The target was carbon monoxide dehydrogenase from Chloroflexota.

Target sequence: MTIRNPSVIWFRYLGGHGYGDITRNATGMKINGSYKLPADPETVWAILLDPDALAKSIPGAQSFTPAGDDAYEVDLSVGVAAIRGNYSGRVEVTDQQPTSSFRLLVEGKGAKGAVNGSALFTLSQGKPGETVVDVEGGGEVAGLFSRVGQRLLGGVAKLLMKQFFGGMKKQVQARVEAAAG

Starting nanobody, numbered sequentially along the chain: EVQLVESGGGLVEAGGSLRLSCVASGLTSSIKLMAWFRQVPGQEREFVSHIWWDSGKTYYADSVKGRFTISRDNAKNAMYLQMNELKPDDTAVYYCAAGLDNTDTDDIEILMEFWGQGTQVTVSS

In silico complex, binder last:
């Protein structure tokens, strides 16, 4: 399986509209997942978009610095063998529909290569006191990432998402407990 | 800096047995898990079995359950794969791999940082 992208990083949003046709770019990398957080959608929304909670939940985050409205520059140190290394990048939140959905645009680079992509986060009511967050998206990879293969990159993405939502769950629990007491 | 050397491959008739060995050297105290993978030329590498180094808990691909047994010898820094009831479909290059990360994941291949050179297993009918 081959992920093809130019070896030099160039990051573009299609048409500046925020909707990405990242599958048209022959990337072959897709992500999806469904995660449960222990609070209502309004609370989960506030925490998912809270920069402090984001900074504490992103695996390997070394810095998380505002770079405009709903945009952040991020430095990461990733310990997963397949993509071990230091990365710098940018994260932007677009297309917000409060308590319901938003789109995350990501780009990043490191010694092994570059990535860009987007993901739609959709919140819905689960059991009472529970929110289901569905994530669907994909991206392009370049450089040495193409040697890792699409299956392994998918496994890494799933692991990193699981770790992120594990961190978010802790942030949600802490916020709910503080409000109750 | 972990080095892995496989041995024990060879030619065997269907229904026969082979025992593969993998000896680790270098900074072996940091190893958290070891695994066997196999690959037929032109195909993707396939998970065979893994073992968590501290607990000894083992896992197997469905295609080998009941026929293959993974084990370890901590004193020799060695992992073994006992392969019984071999089938022609088991013909492949078998690779030893080791990882330093004990993160829970469905795809342990992403945890594998060190790989051996492989040993050929050929099962004739």
């Amino acid at each position: 399986m081959t992920i093809r992208n130019p070896s030099v990083i160039w990051f573009r949003y299609l048409g500046g509209h925020g909707y990405g046709d990242i599958t048209r770019n022959a990337t072959g990398m897709k992500i999806n997942g469904s995660y449960k957080l222990p609070a209502d959608p309004e609370t989960v929304w506030a925490i998912l978009l809270d920069p402090d909670a984001l900074a504490k939940s992103i695996p390997g985050a070394q810095s998380f610095t505002p770079a405009g409205d709903d945009a952040y520059e991020v430095d990461l140190s990733v310990g997963v063998a397949a993509i071990r290394g230091n990365y710098s990048g940018r994260v932007e939140v677009t297309d917000q529909q409060p308590t319901s959905s938003f789109r995350l645009l990501v780009e990043g680079k490191g010694a092994k290569g570059a990535v860009n992509g987007s993901a739609l986060f959709t919140l819905s009511q689960g059991k009472p006191g529970e929110t289901v967050v569905d994530v669907e998206g994909g991206g392009e990879v370049a450089g040495l990432f193409s040697r890792v293969g699409q299956r392994l990159l998918g496994g890494v993405a799933k692991l990193l998402m699981k770790q992120f939502f594990g961190g978010m769950k802790k942030q949600v629990q802490a916020r709910v407990e503080a409000a109750a007491g | 800096e972990v080095q892995l050397v496989e041995s024990g491959g060879g030619l065997v008739e269907a229904g026969g047995s082979l025992r593969l060995s993998c000896v680790a050297s270098g900074l072996t105290s940091s190893i958290k898990l070891m695994a066997w993978f196999r690959q037929v030329p032109g195909q993707e590498r396939e998970f065979v079995s893994h073992i968590w180094w501290d607990s000894g808990k083992t896992y197997y691909a469905d295609s080998v359950k009941g026929r293959f047994t993974i084990s370890r010898d901590n004193a020799k820094n060695a992992m073994y794969l006992q392969m019984n009831e071999l089938k022609p479909d088991d013909t492949a290059v078998y690779y030893c791999a080791a990882g330093l990360d004990n993160t829970d994941t469905d795809d342990i291949e992403i945890l594998m940082e060190f790989w051996g050179q492989g040993t050929q297993v050929t099962v004739s009918s």

Every structure and binding effect described here was computed, not measured.

S30R/T103Y was a predicted gain for binding and became the running best. In the binder's CDR3, T103 had rested against target L159, and the larger tyrosine reached target V80 as well, taking over that contact from binder I110. Binder D101 also picked up a salt bridge to target R84. Position 30, in CDR1, made no lasting contact either way, so wider hydrophobic coverage is a plausible explanation, though neither substitution was tested alone.

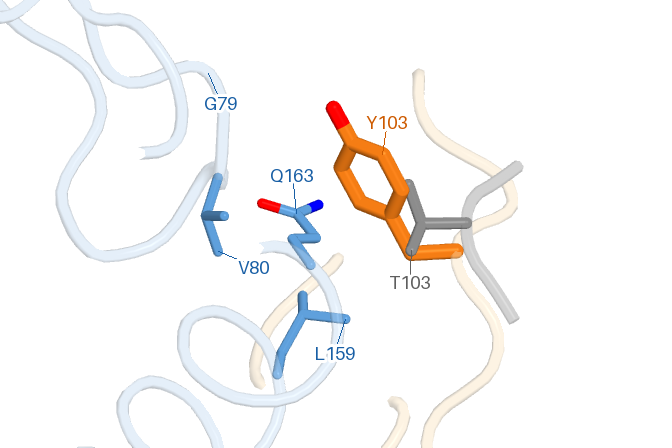
T103Y near target V80 and L159, with the old side chain in gray, the new one in orange and target residues in blue. Throughout, dashed lines are the polar contacts of just the one model drawn; the text counts only contacts that most of the models share.

E109Q/E113I sharply lowered predicted affinity. Both CDR3 glutamates had formed salt bridges, E109 with target R151 and E113 with target R84, while also touching target L152 and A81, respectively. The variant could not be placed reliably on the target, perhaps because neutral side chains no longer complemented those arginines.

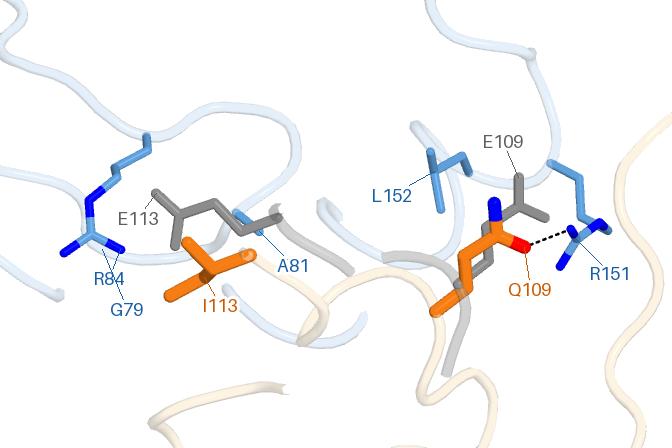
E109Q and E113I with target A81, R84, R151 and L152.

After Y103G/D104G, the binder was expected to bind far more loosely, and no trustworthy pose emerged. Glycine could replace neither the tyrosine's packing on target V80 and L159 nor the aspartate's salt bridge to target K162. Adjacent glycines may also have made CDR3 too flexible.

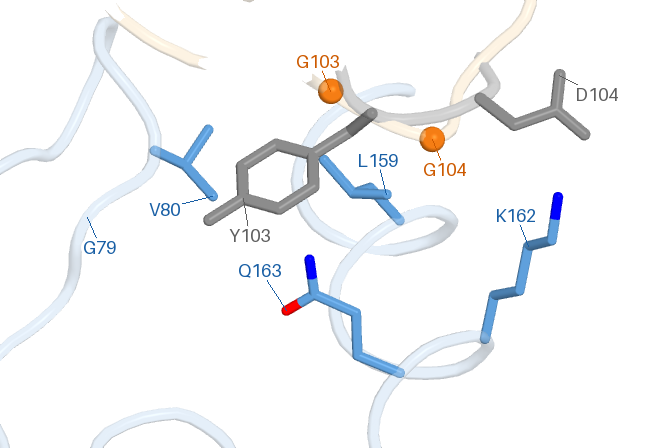
Y103G and D104G with target V80, L159 and K162.

Given Y103L/I110L, the model expected greatly diminished binding and found no convincing complex. Binder I110 had sat against a helical patch formed by target L152, G155, V156 and L159, with Y103 covering V80 and L159. Both replacements were hydrophobic, which suggests that shape mattered too: leucine lacks tyrosine's ring and branches farther from the backbone than isoleucine.

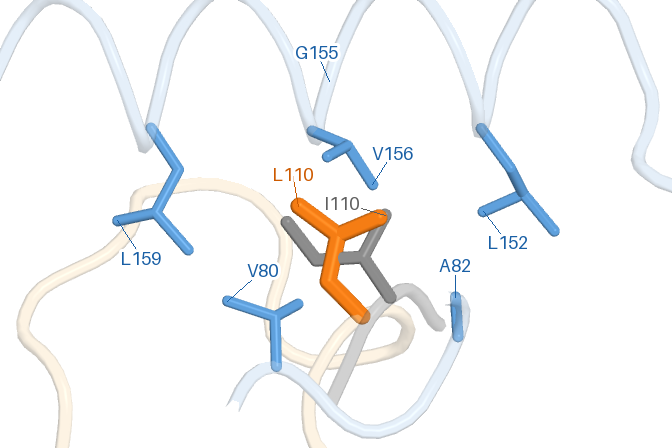
I110L with target V80, L152, V156 and L159.

With Y103P/D107E, predicted affinity rose substantially, giving a new running best. Binder D107 had offered only a salt bridge to target R151. Glutamate, one methylene longer, kept that bridge and also packed against target R151, L152 and G155. Proline retained the contact with target L159, gave up V80 and may have stiffened the loop.

The effects spread further. Binder I110 traded target G155 for V80 and formed a backbone hydrogen bond with target A81, framework R45 gained a backbone hydrogen bond to target R151, and binder D101 lost its bridge to R84. The loop seems to have settled into a better fit, with the credit shared by the pair.

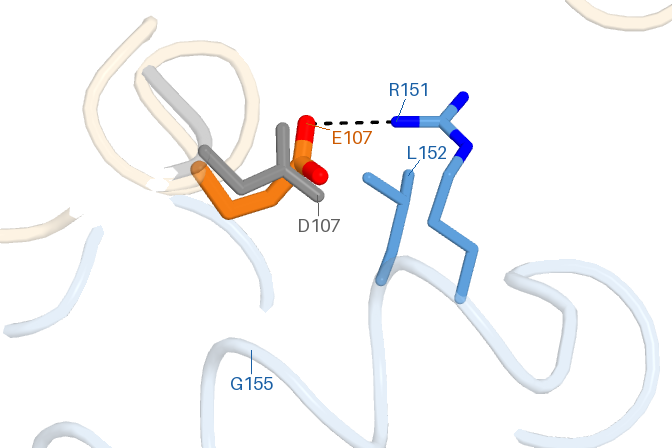
D107E with target R151, L152 and G155.

Relative to the running best, E107D/I110L made a much poorer predicted binder, with no dependable pose. It shortened the acid lying along the target helix and reshaped binder I110, which had touched target V80, A82, L152, V156 and L159 and bonded through its backbone to A81 and A82. Aspartate at 107 had supported a pose in earlier designs, casting suspicion on leucine or on the combination.

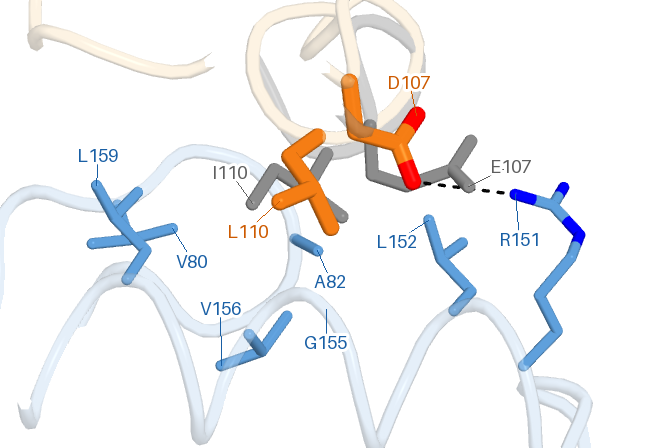
E107D and I110L with target V80, A82, R151, L152 and L159.

E107K/L111R was a large predicted loss, leaving the binder's position unresolved. Lysine put a positive charge where glutamate had paired with target R151, making repulsion a likely contributor. Arginine added more positive charge at CDR3 position 111, where leucine had only grazed target A81.

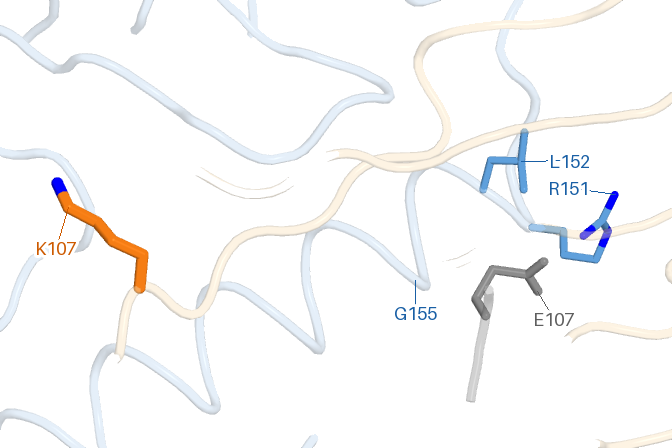
E107K, laid onto the earlier design's pose, with target R151, L152 and G155.

E107P/I110L cut predicted affinity steeply, and the model could not settle on a complex. Proline removed the charge facing target R151 and restricted the backbone, while leucine again altered the side chain that had filled the hydrophobic patch. Either could have been responsible.

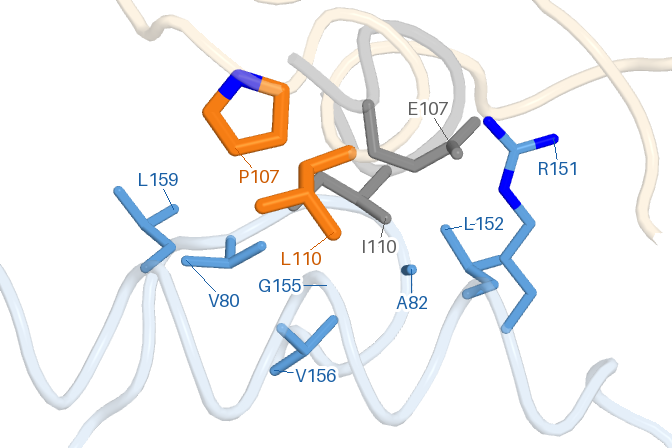
E107P and I110L with target V80, R151, L152 and L159.

After E107L/E109Y, the binder was predicted to bind much more weakly, without a credible docking arrangement. Both glutamates had paired with target R151 and leaned on L152. Leucine and tyrosine could in principle supply packing, but apparently not enough to replace the charges.

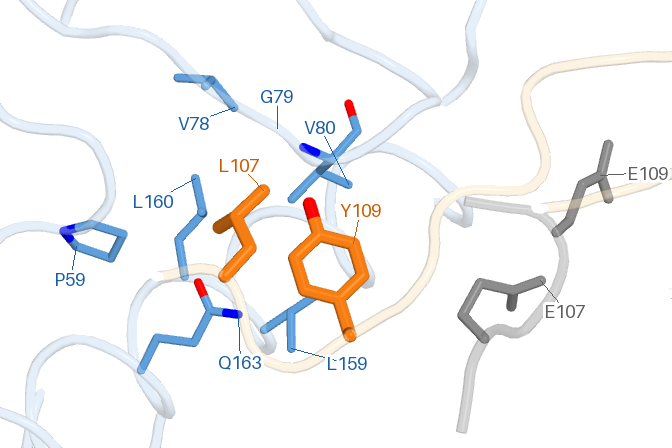
E107L and E109Y, laid onto the earlier design's pose, with target V78, V80, L159 and Q163.

Given G99A/N102A, the model expected improved binding, and the variant became the running best. Neither CDR3 position made steady contact with the target before or after, so the contacts do not explain the gain. Alanine may have favored the loop's bound shape, particularly where it replaced a flexible glycine.

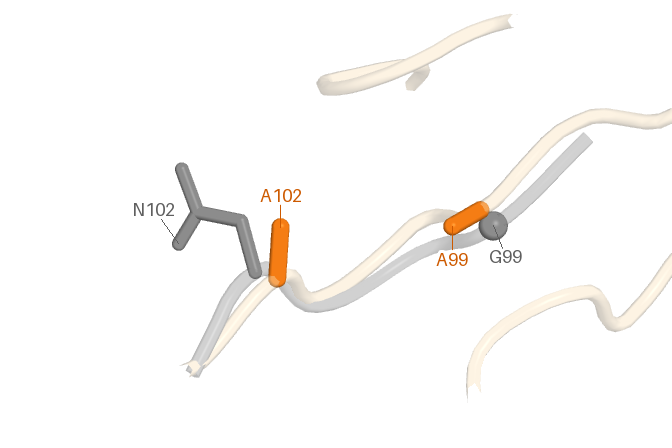
G99A and N102A, with no target residue close enough to be drawn.

With D54S/E107D, predicted affinity fell a long way. Position 54, in CDR2, had no persistent target contact in either form. Aspartate at 107 kept the salt bridge to target R151 but lost the packing on R151, L152 and G155. Binder I110 also lost its backbone bond to target A81 and its packing on A82. Although an effect of D54S cannot be excluded, this suggests that glutamate's length helped seat the loop.

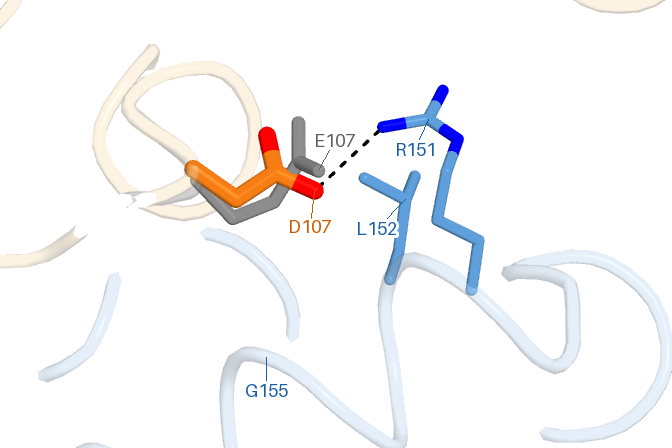
E107D with target R151, L152 and G155.

Relative to the running best, D104E/E113L made a roughly equivalent predicted binder and was not carried forward. At 104, the salt bridge to target K162 gave way to glancing contact with L159 and K162. At 113, leucine exchanged the bridge to target R84 for packing on A81 and R84. These bridges therefore looked negotiable, perhaps because the new packing compensated. That also points toward E109Q as the likelier problem in the earlier E109Q/E113I variant.

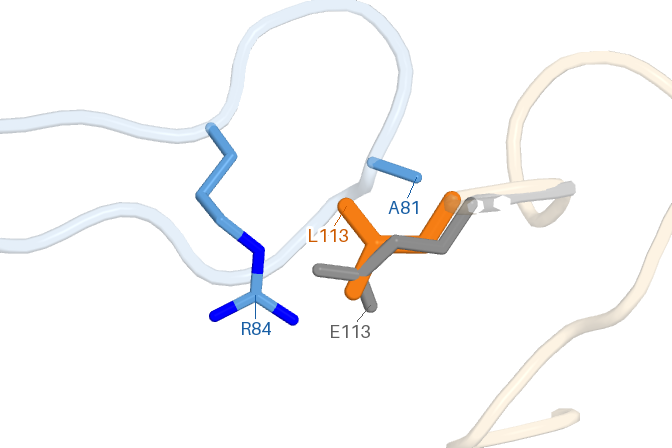
E113L with target A81 and R84.

I110V/L111Q was a predicted loss for binding. The smaller valine kept much of the hydrophobic patch and added target G155, but lost L159 and the backbone bond to A81. Glutamine packed on target L159, which leucine had only brushed. Elsewhere in the binder, D104 gained packing on target L159 and K162 and D106 bridged to K162, while P103 left L159 and E107 lost its hold on R151. The loop appeared to shift toward K162 at the expense of more valuable contacts.

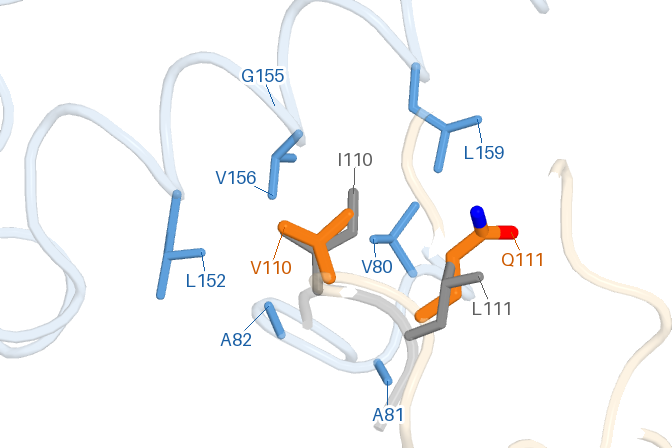
I110V and L111Q with target V80, A81, A82, L152 and L159.

D104Y/E107L lowered predicted affinity drastically and yielded no reliable pose. It removed the acids paired with target K162 and R151. Since the K162 bridge had been lost before without clear cost, the missing charge at 107 or the bulk of tyrosine at 104 seemed the likelier cause.

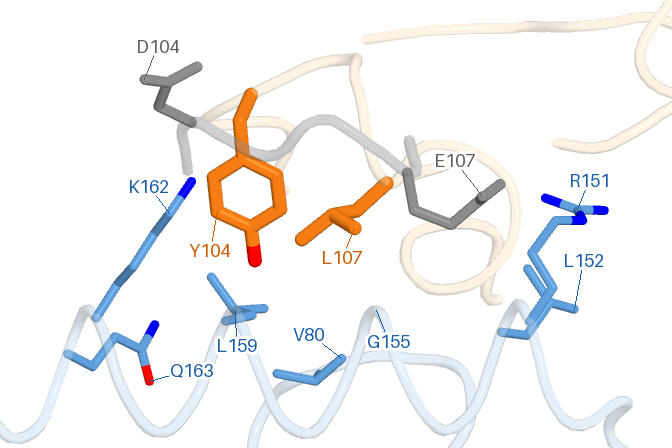
D104Y and E107L with target R151, L152, L159 and K162.

After E107D/I110F, the binder was expected to bind far less tightly, and its placement was uncertain. Aspartate was too short to have supplied glutamate's packing along the target helix in earlier variants, and phenylalanine may have been too large for the space isoleucine occupied between the target's loop and helix.

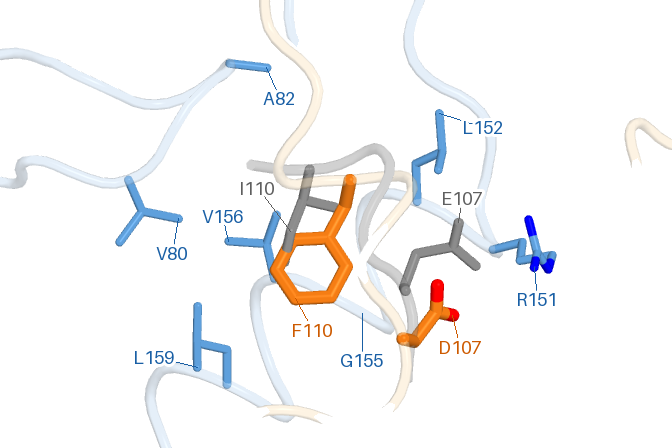
E107D and I110F with target V80, A82, R151, L152 and V156.

Given D104Y/L111W, the model expected severely diminished binding and offered no convincing pose. Tyrosine replaced the partner of target K162, while tryptophan replaced a leucine that had lightly touched target A81 and L159. The large rings may have crowded the interface or distorted CDR3, but their separate effects are unknown.

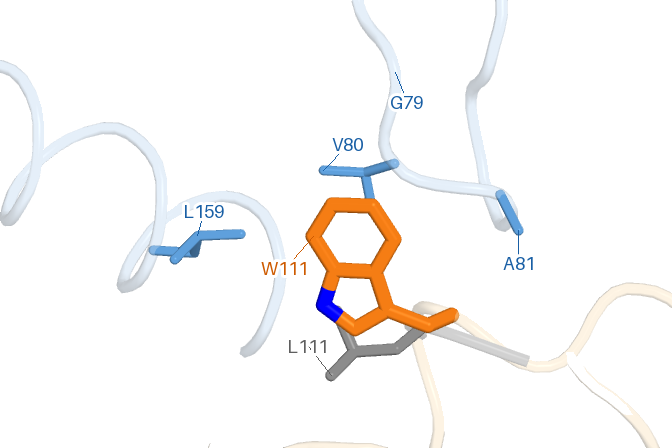
L111W with target V80, A81 and L159.

The best design overall carried S30R/G99A/N102A/T103P/D107E. It was predicted to bind far better than the starting nanobody, with a confidently modelled interface.

Final sequence: EVQLVESGGGLVEAGGSLRLSCVASGLTSRIKLMAWFRQVPGQEREFVSHIWWDSGKTYYADSVKGRFTISRDNAKNAMYLQMNELKPDDTAVYYCAAALDAPDTDEIEILMEFWGQGTQVTVSS

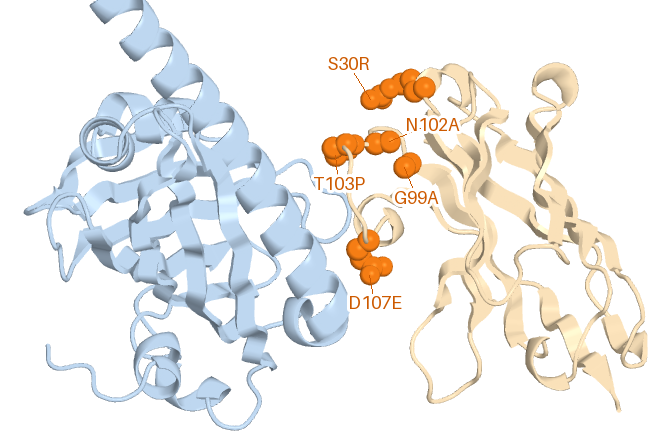
The final complex, with the target in pale blue, the binder in pale orange and side chains that differ from the start as orange spheres.

For this target, the predictions favor a CDR3 that combines acidic side chains with closely fitted hydrophobic packing. Target R151 is the electrostatic center, met by binder E107, E109 and framework E44, with a backbone hydrogen bond from R45. Glutamate is preferred at 107, apparently because it supplies both charge and packing. Isoleucine is preferred at 110, where it spans target V80, A82, L152, V156 and L159 while its backbone pairs with A81 and A82. Proline at 103 covers target L159, and the alanine pair at 99 and 102 seems to help indirectly.

The bridges from binder D104 to target K162 and from E113 to R84 appear more adaptable. The predictions argue against removing the acids at 107 or 109, shortening 107, reshaping 110, placing glycines at 103 and 104, or putting bulky residues at 104 and 111. Because all substitutions were made in pairs, these preferences are best supported where different variants agree, as at 107 and 110.